# Side-chain swaps in a minibinder against biphenyl 2,3-dioxygenase subunit beta

The target is biphenyl 2,3-dioxygenase subunit beta from Pseudomonadota.

Target sequence: MSEDAVREDAGVVSDDLRREIEAFYRTEILLLQGHRYRQWLELMDESIKYRVPVTTSTVNGLVAADDALGYYDEDLELLKARVAKLESKQSWVEQPTSRLRYFIQLLDLVHQPDGTIAASSNLLLYQHRWNLDQSFTGERNDVLMPIPGGFRLRSRLVVLDRQAFTEQGLSVFF

Starting minibinder: DEMEMLEARQMELHKQMAMLQMEIKMAEEAGDAAKAKKSTKMQQKVDAESDRVYQMMMNVLRRQKAARGGGLASQ

This is the structural model for those sequences.
Amino acid sequence: MSEDAVREDAGVVSDDLRREIEAFYRTEILLLQGHRYRQWLELMDESIKYRVPVTTSTVNGLVAADDALGYYDEDLELLKARVAKLESKQSWVEQPTSRLRYFIQLLDLVHQPDGTIAASSNLLLYQHRWNLDQSFTGERNDVLMPIPGGFRLRSRLVVLDRQAFTEQGLSVFF
Amino acid sequence: DEMEMLEARQMELHKQMAMLQMEIKMAEEAGDAAKAKKSTKMQQKVDAESDRVYQMMMNVLRRQKAARGGGLASQ
């Protein structure tokens, strides 16, 4: 058994585990950039909680709204429905497919008391269509559940940097 | 019902998008930059509306699920 795992700072993951988690995120990025959303859903734990709240301005900057509703507030059933609706939207012959480019900078990885891993990241996502482009920046806070051969995502909280806007729809996953 | 209306609205928007894509192609082939630019701006509005309808569909599903969960929890 590796003494590195035992003697590391409380909560800090080993280099080997960090590389495994980086591989998980690389897999997710390739699935999302390839619009392989049904395979992406297989990365979700059955207890997934996927949240992208609307951010609001304060005197100190943008913060996540405390409201229950946001752009996304989804369990697995609702994520599956969102994928189905997105796939229906994308099935149109003359509509161009979005080009997606994810830049994820993994920051902290911290062991949790229940055996999961908290993972924080910077997020930059470009979405390009031939007549529209858009970018998103923010922070992403995940809880990963180790399983044989990899991980599943148990929760994701994405706090976008941009100011809240009325009734905007989003057609990407973060 | 509300979901059926939103799905029909989405279909209408996709038809508008297809027509606009065709108009832009024809304007570009004719060298009509002003028409192509105007049609592209309309395309952006249709695309934003399609994303809004998509969000409304998800809001309907979330509300329906909350109503089912709230009812069960109160028993």
């Amino acid at each position: 058994m590796s003494e590195d795992a035992v003697r590391e700072d409380a909560g800090v993951v080993s280099d080997d585990l960090r590389r495994e988690i980086e591989a998980f995120y690389r897999t997710e990025i390739l699935l999302l950039q390839g619009h392989r959303y049904r395979q992406w859903l297989e990365l979700m734990d059955e207890s997934i909680k996927y949240r992208v709240p609307v951010t609001t301005s304060t005197v100190n900057g943008l913060v996540a709204a405390d409201d229950a509703l946001g752009y996304y507030d989804e369990d697995l059933e609702l994520l599956k429905a969102r994928v189905a609706k997105l796939e229906s939207k994308q099935s149109w012959v003359e509509q161009p497919t979005s080009r997606l480019r994810y830049f994820i900078q993994l920051l902290d990885l911290v062991h949790q008391p229940d055996g999961t891993i908290a993972a924080s990241s910077n997020l930059l996502l470009y979405q390009h269509r031939w007549n529209l482009d858009q970018s998103f920046t923010g922070e992403r806070n995940d809880v990963l559940m180790p399983i044989p051969g990899g991980f599943r995502l148990r929760s994701r909280l994405v706090v976008l940097d941009r100011q809240a806007f009325t009734e905007q729809g989003l057609s990407v996953f973060f | 019902d509300e979901m059926e209306m939103l799905e029909a609205r989405q279909m209408e928007l996709h038809k508008q998008m297809a027509m606009l894509q065709m108009e832009i192609k024809m304007a570009e082939e004719a060298g009509d930059a002003a028409k192509a630019k105007k049609s592209t701006k309309m395309q952006q509005k249709v695309d934003a509306e399609s994303d809004r309808v998509y969000q409304m569909m998800m809001n309907v599903l979330r509300r329906q699920k909350a109503a089912r969960g709230g009812g069960l929890a109160s028993q």

Every structure and binding outcome here is a computed prediction, and none comes from an experiment.

## 1. Q43A

Q43, on the binder's second helix, only grazes target W130 and N131. Swapping it for alanine is predicted to boost binding, and this mutant becomes the working design.

A43 rests against target W130, while binder Q44 gains packing on that tryptophan and a hydrogen bond to its backbone. Binder D47 also gains a salt bridge with target K89, although the one between binder E7 and target K85 is lost. A smaller side chain probably lets the helix settle closer to W130.

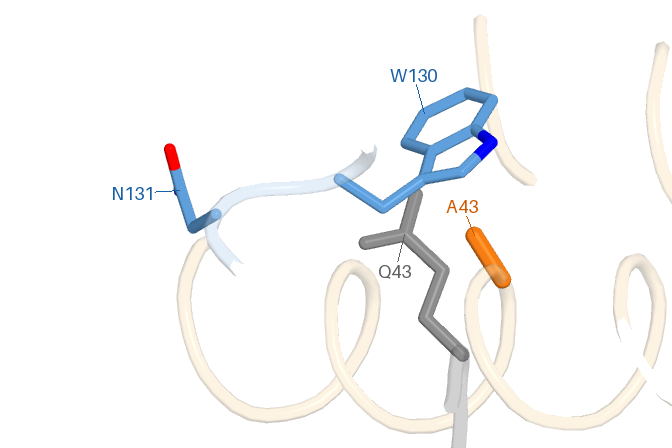
Q43A beside target W130 and N131, with the old side chain in gray, the new one in orange and target residues in blue. Dashes in these pictures mark polar contacts in a single prediction; the text follows the consensus of the predictions, so the two can differ.

## 2. Q21M

In the first helix, binder Q21 lies against target W130. With methionine in its place, the modelled interaction is about as strong as before, and the swap is not kept.

M21 touches target E94, Q95 and P96 as well as W130, but binder M58 loses contact with target L78. The gain and the loss may offset each other.

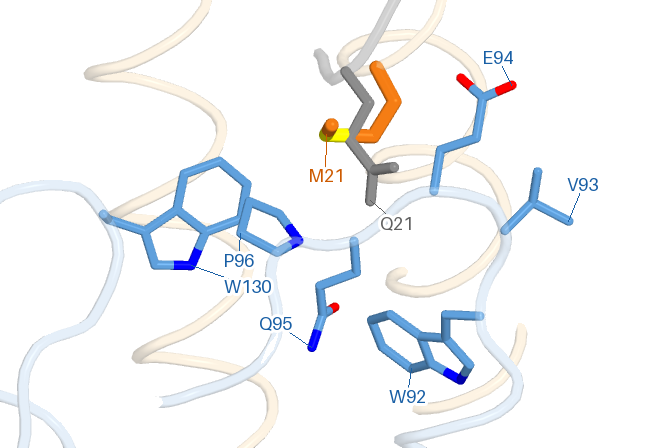
Q21M with target W92, V93, E94, Q95, P96 and W130.

## 3. S50D

This mutant puts aspartate in place of binder S50, a second-helix residue touching target W92. It is predicted to bind worse, so serine stays.

D50 forms a salt bridge with target K89 but gives up the tryptophan contact. A carboxylate is costly to strip of water beside an aromatic ring, and the new ion pair may not repay that cost.

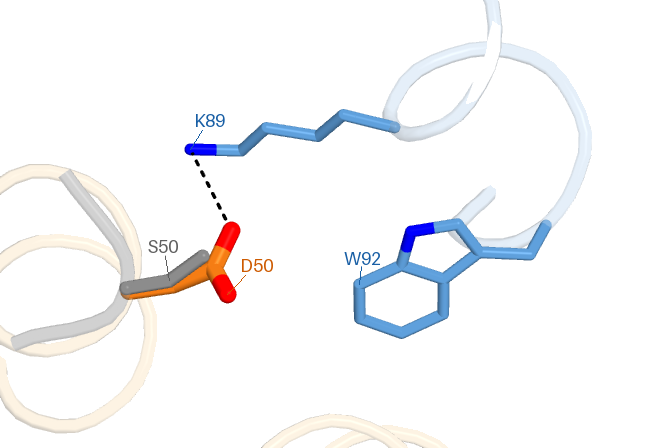
S50D with target K89 and W92.

## 4. R52S

Binder R52, which brushes target E167 and G169 from the second helix, becomes serine. Predicted binding is essentially unchanged, and the working design keeps arginine.

S52 makes a hydrogen bond to the backbone of target E167. Since a small neutral residue does as well as a long cationic one, this position seems to contribute little.

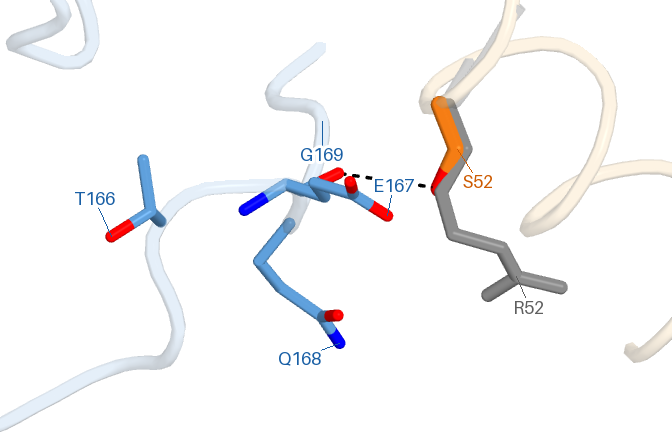
R52S with target T166, E167, Q168 and G169.

## 5. D51K

Binder D51, midway along the second helix, forms salt bridges with target K89 and R129, hydrogen-bonds to S171 and lies against G169. Lysine here is predicted to destabilize the complex severely, and the swap is dropped.

The mutant cannot be placed on the target with confidence, so its contacts are unknown. The likely cause is charge reversal, which turns attraction to target K89 and R129 into repulsion.

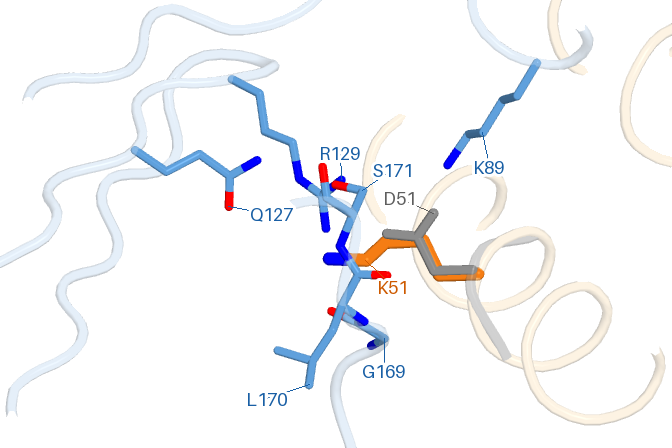
D51K laid onto the working design's pose, with target K89, Q127, R129, G169, L170 and S171.

## 6. Q55V

One turn along, binder Q55 rests on target Y71 and hydrogen-bonds to its backbone and to target R82. The modelled interaction gets weaker with valine, so glutamine is retained.

V55 makes only a glancing contact with target L170. Short and nonpolar, valine can replace neither hydrogen bond, which probably accounts for the decline.

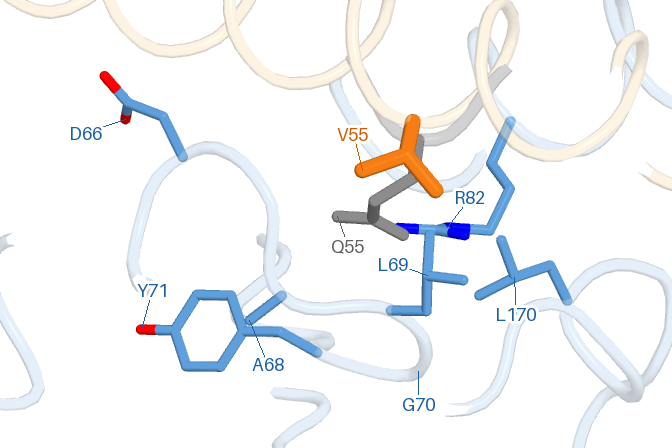
Q55V with target D66, A68, L69, G70, Y71, R82 and L170.

## 7. M58K

Lysine replaces binder M58, which nestles against L78, A81 and R82 on a target helix. By the model, this mutant is far less likely to bind, and it is set aside.

No reliable bound arrangement emerges. Lysine resembles methionine in length and flexibility, so its charge is the probable trouble: it would sit on a largely nonpolar patch next to the target's positive R82.

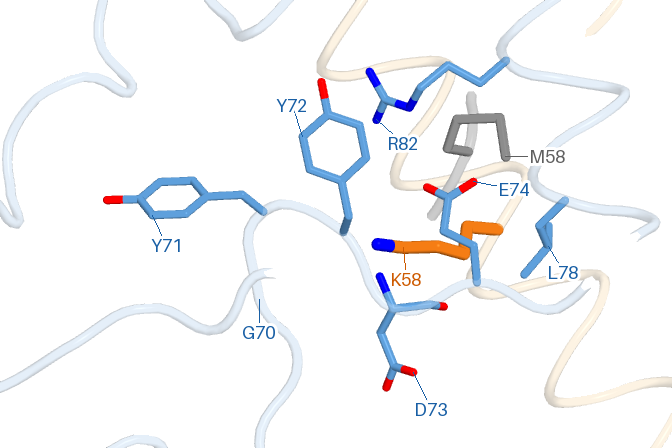
M58K with target G70, Y71, Y72, D73, E74, L78 and R82.

## 8. K65Y

Late in the second helix, binder K65 forms salt bridges with target D75 and E77 and lies along L78. The swap to tyrosine is predicted to diminish binding and is not carried forward.

Y65 touches all three residues and hydrogen-bonds to D75, but the salt bridges are gone. Contacts shift elsewhere too, with binder E7 regaining target K85 and binder M58 leaving target L78 and A81. This acidic patch appears to prefer a positive charge to a neutral ring.

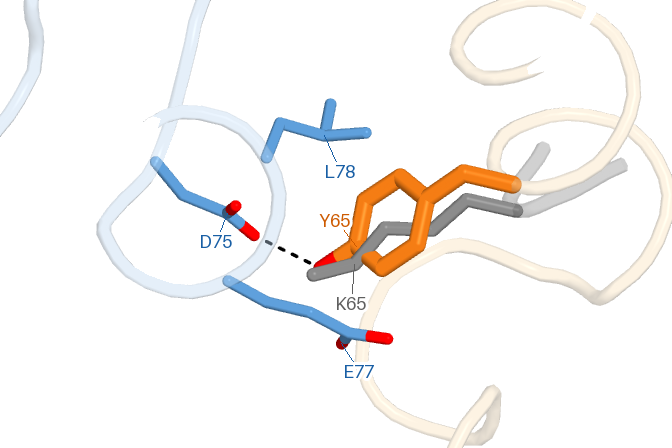
K65Y with target D75, E77 and L78.

## 9. L61F

Binder L61 skims target L78, A81 and K85 from the second helix. Enlarging it to phenylalanine gives a mutant predicted to bind worse, so leucine remains.

F61 sits more firmly on target A81 and K85, and binder Q10 and Q21 pick up target W92 and V93, respectively. These added contacts do not explain the decline.

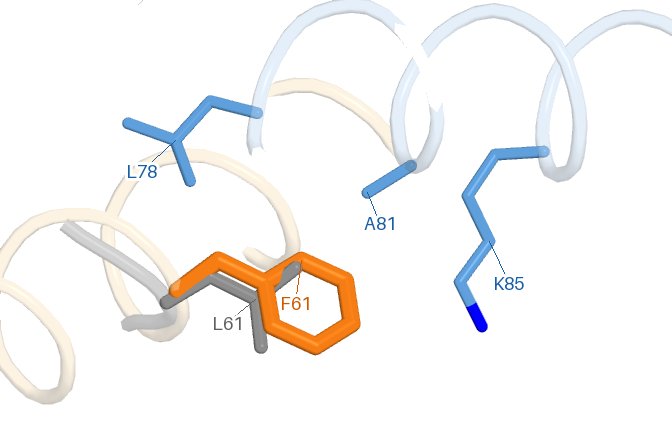
L61F with target L78, A81 and K85.

## 10. R62M

Next door, binder R62 hydrogen-bonds to the backbone of target G70 and touches L69, D73 and L78, with the like charge of target R82 close by. Methionine is predicted to destabilize the complex, and the working design is unchanged.

M62 lies against target L69, Y72 and D73 without the hydrogen bond, while binder M58 loses target L78 and A81. Those losses seem to outweigh any relief from repulsion.

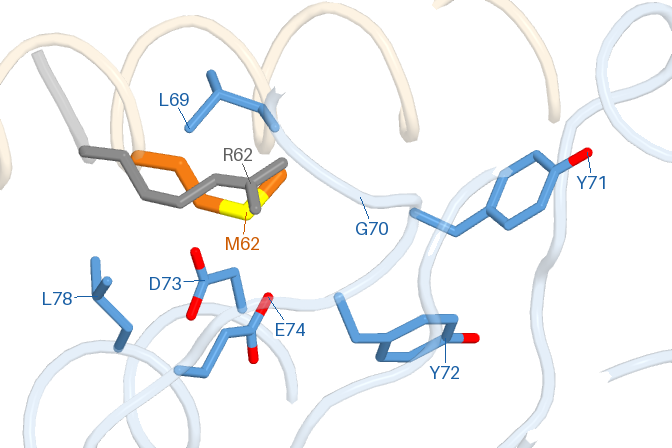
R62M with target L69, G70, Y71, Y72, D73, E74 and L78.

## 11. H14K

On the first helix, binder H14 leans on target W92 and hydrogen-bonds to it. A swap to lysine leaves predicted binding about level, and histidine stays.

K14 keeps the packing but not the hydrogen bond, and binder M58 slips off target L78. Covering the tryptophan may matter more here than bonding to it.

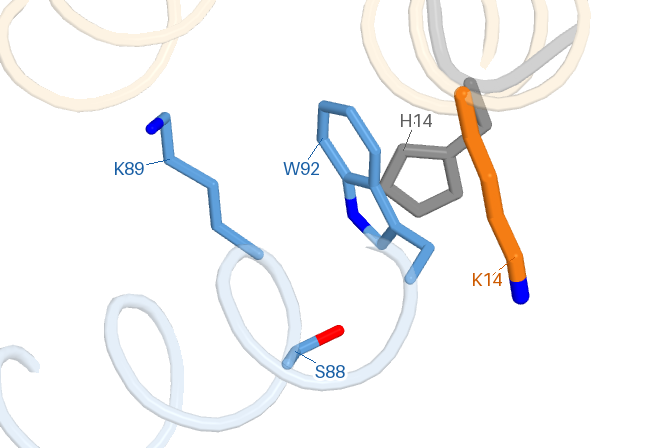
H14K with target S88, K89 and W92.

## 12. A43F

Binder A43, seated against target W130, becomes phenylalanine. The modelled interaction gets weaker, so the working design keeps alanine.

F43 reaches target V93 as well as W130, and the first helix gains some contacts. However, binder Q44 loses its hydrogen bond to the W130 backbone, binder M17 leaves W130, and binder D47 no longer packs against target R129. Alanine outperforms both glutamine and phenylalanine, suggesting that bulk here keeps neighboring residues from their partners.

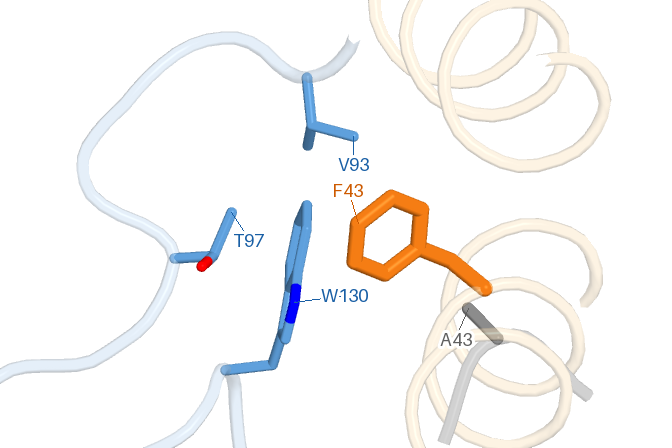
A43F with target V93, T97 and W130.

## 13. Y54L

In the working design, Y54 of the second helix lies against target K85 and hydrogen-bonds to its backbone. Leucine is predicted to stabilize the complex, and this mutant takes over as the working design.

L54 makes no hydrogen bond but contacts both target K85 and L86. A compact aliphatic side chain plausibly fits the lysine's hydrocarbon stem and the adjacent leucine better than a long aromatic one.

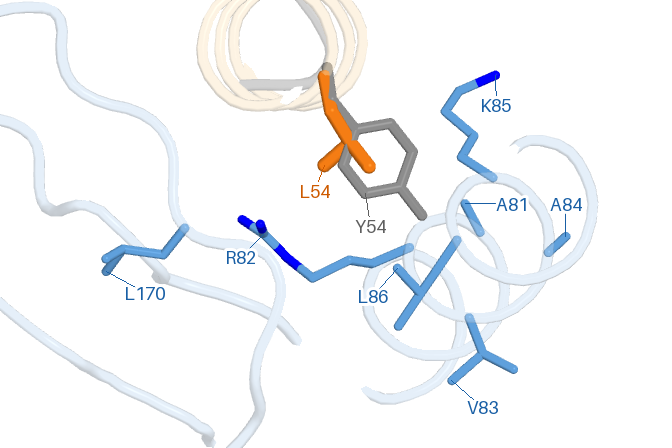
Y54L with target A81, R82, V83, A84, K85, L86 and L170.

## 14. D51E

Glutamate adds one methylene to binder D51, which pairs with target K89 and R129 and also contacts G169 and S171. The mutant is less likely to bind, by the model, and is not kept.

E51 retains the R129 salt bridge, the G169 contact and the hydrogen bond to S171, but loses K89. Taken with D51K, this suggests that the site needs a negative charge and that aspartate's shorter reach places it better.

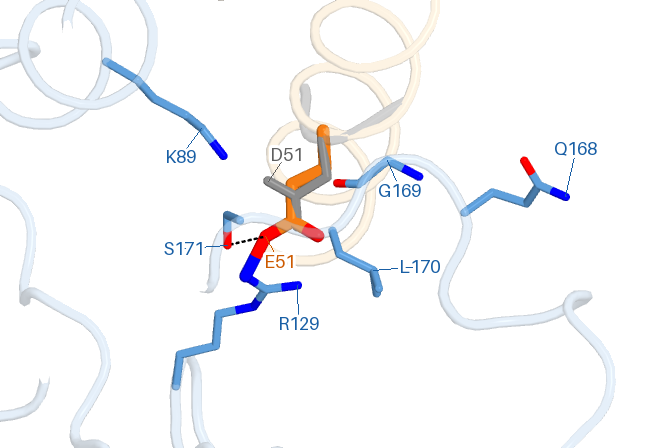
D51E with target K89, R129, Q168, G169, L170 and S171.

## 15. M17L

Binder M17 touches target Q95 and W130 from the first helix. With leucine there, the design is predicted to bind better, and the swap joins the working design.

L17 sits against target V93 and W130, and binder K15 gains contact with target W92. Meanwhile, binder D51 loses its salt bridge to target K89, and binder M58 loses target A81. Leucine's less flexible side chain and more hydrophobic set of partners may more than compensate.

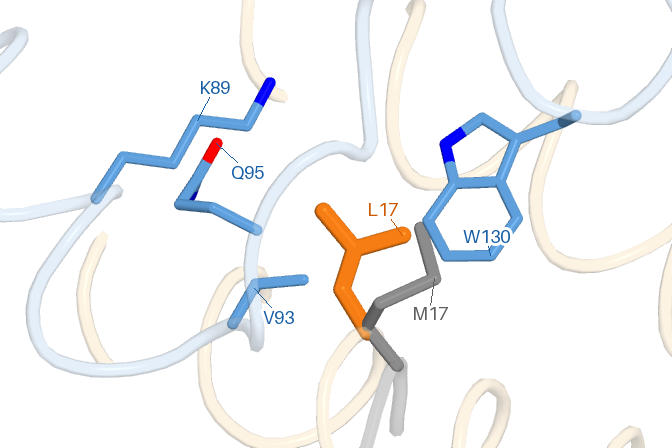
M17L with target K89, V93, Q95 and W130.

## 16. K25Y

Tyrosine replaces binder K25, a first-helix residue that forms a salt bridge with target E94. The modelled interaction holds roughly steady, and lysine is retained.

Y25 finds no lasting contact with the target. The lost salt bridge probably contributes little, as is common for ion pairs exposed to water.

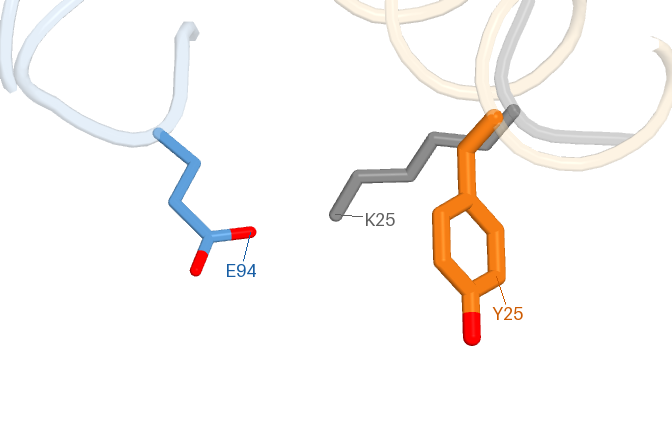
K25Y with target E94.

## The resulting design

The best design overall carries M17L, Q43A and Y54L. It is predicted to bind far better than the start, and its interface is modelled with confidence.

Final sequence: DEMEMLEARQMELHKQLAMLQMEIKMAEEAGDAAKAKKSTKMAQKVDAESDRVLQMMMNVLRRQKAARGGGLASQ

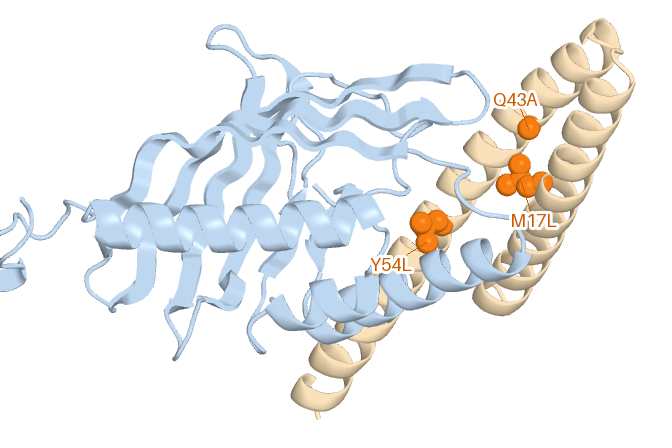
The whole final complex, with the target in pale blue, the binder in pale orange and the side chains that differ from the start as orange spheres.

## What this target wants from a binder

The predictions depend most on binder positions 51 and 58, where lysine is very damaging. They favor aspartate at 51, facing target R129, even over glutamate. At 58 they favor nonpolar methionine against target L78 and R82. Along the same helix, they prefer binder Q55 and R62, which hydrogen-bond to the target backbone at Y71 and G70, and a positive residue at 65 for target D75 and E77.

For packing, the predictions favor modest aliphatic side chains: alanine at binder position 43 against target W130, leucine at 17 against target V93 and W130, and leucine at 54 against target K85 and L86. They disfavor the aromatic residues tried at binder positions 43, 54, 61 and 65, as well as aspartate at 50, even where these add contacts. Binder positions 14, 21, 25 and 52 each tolerate the swap tried, with no clear predicted gain.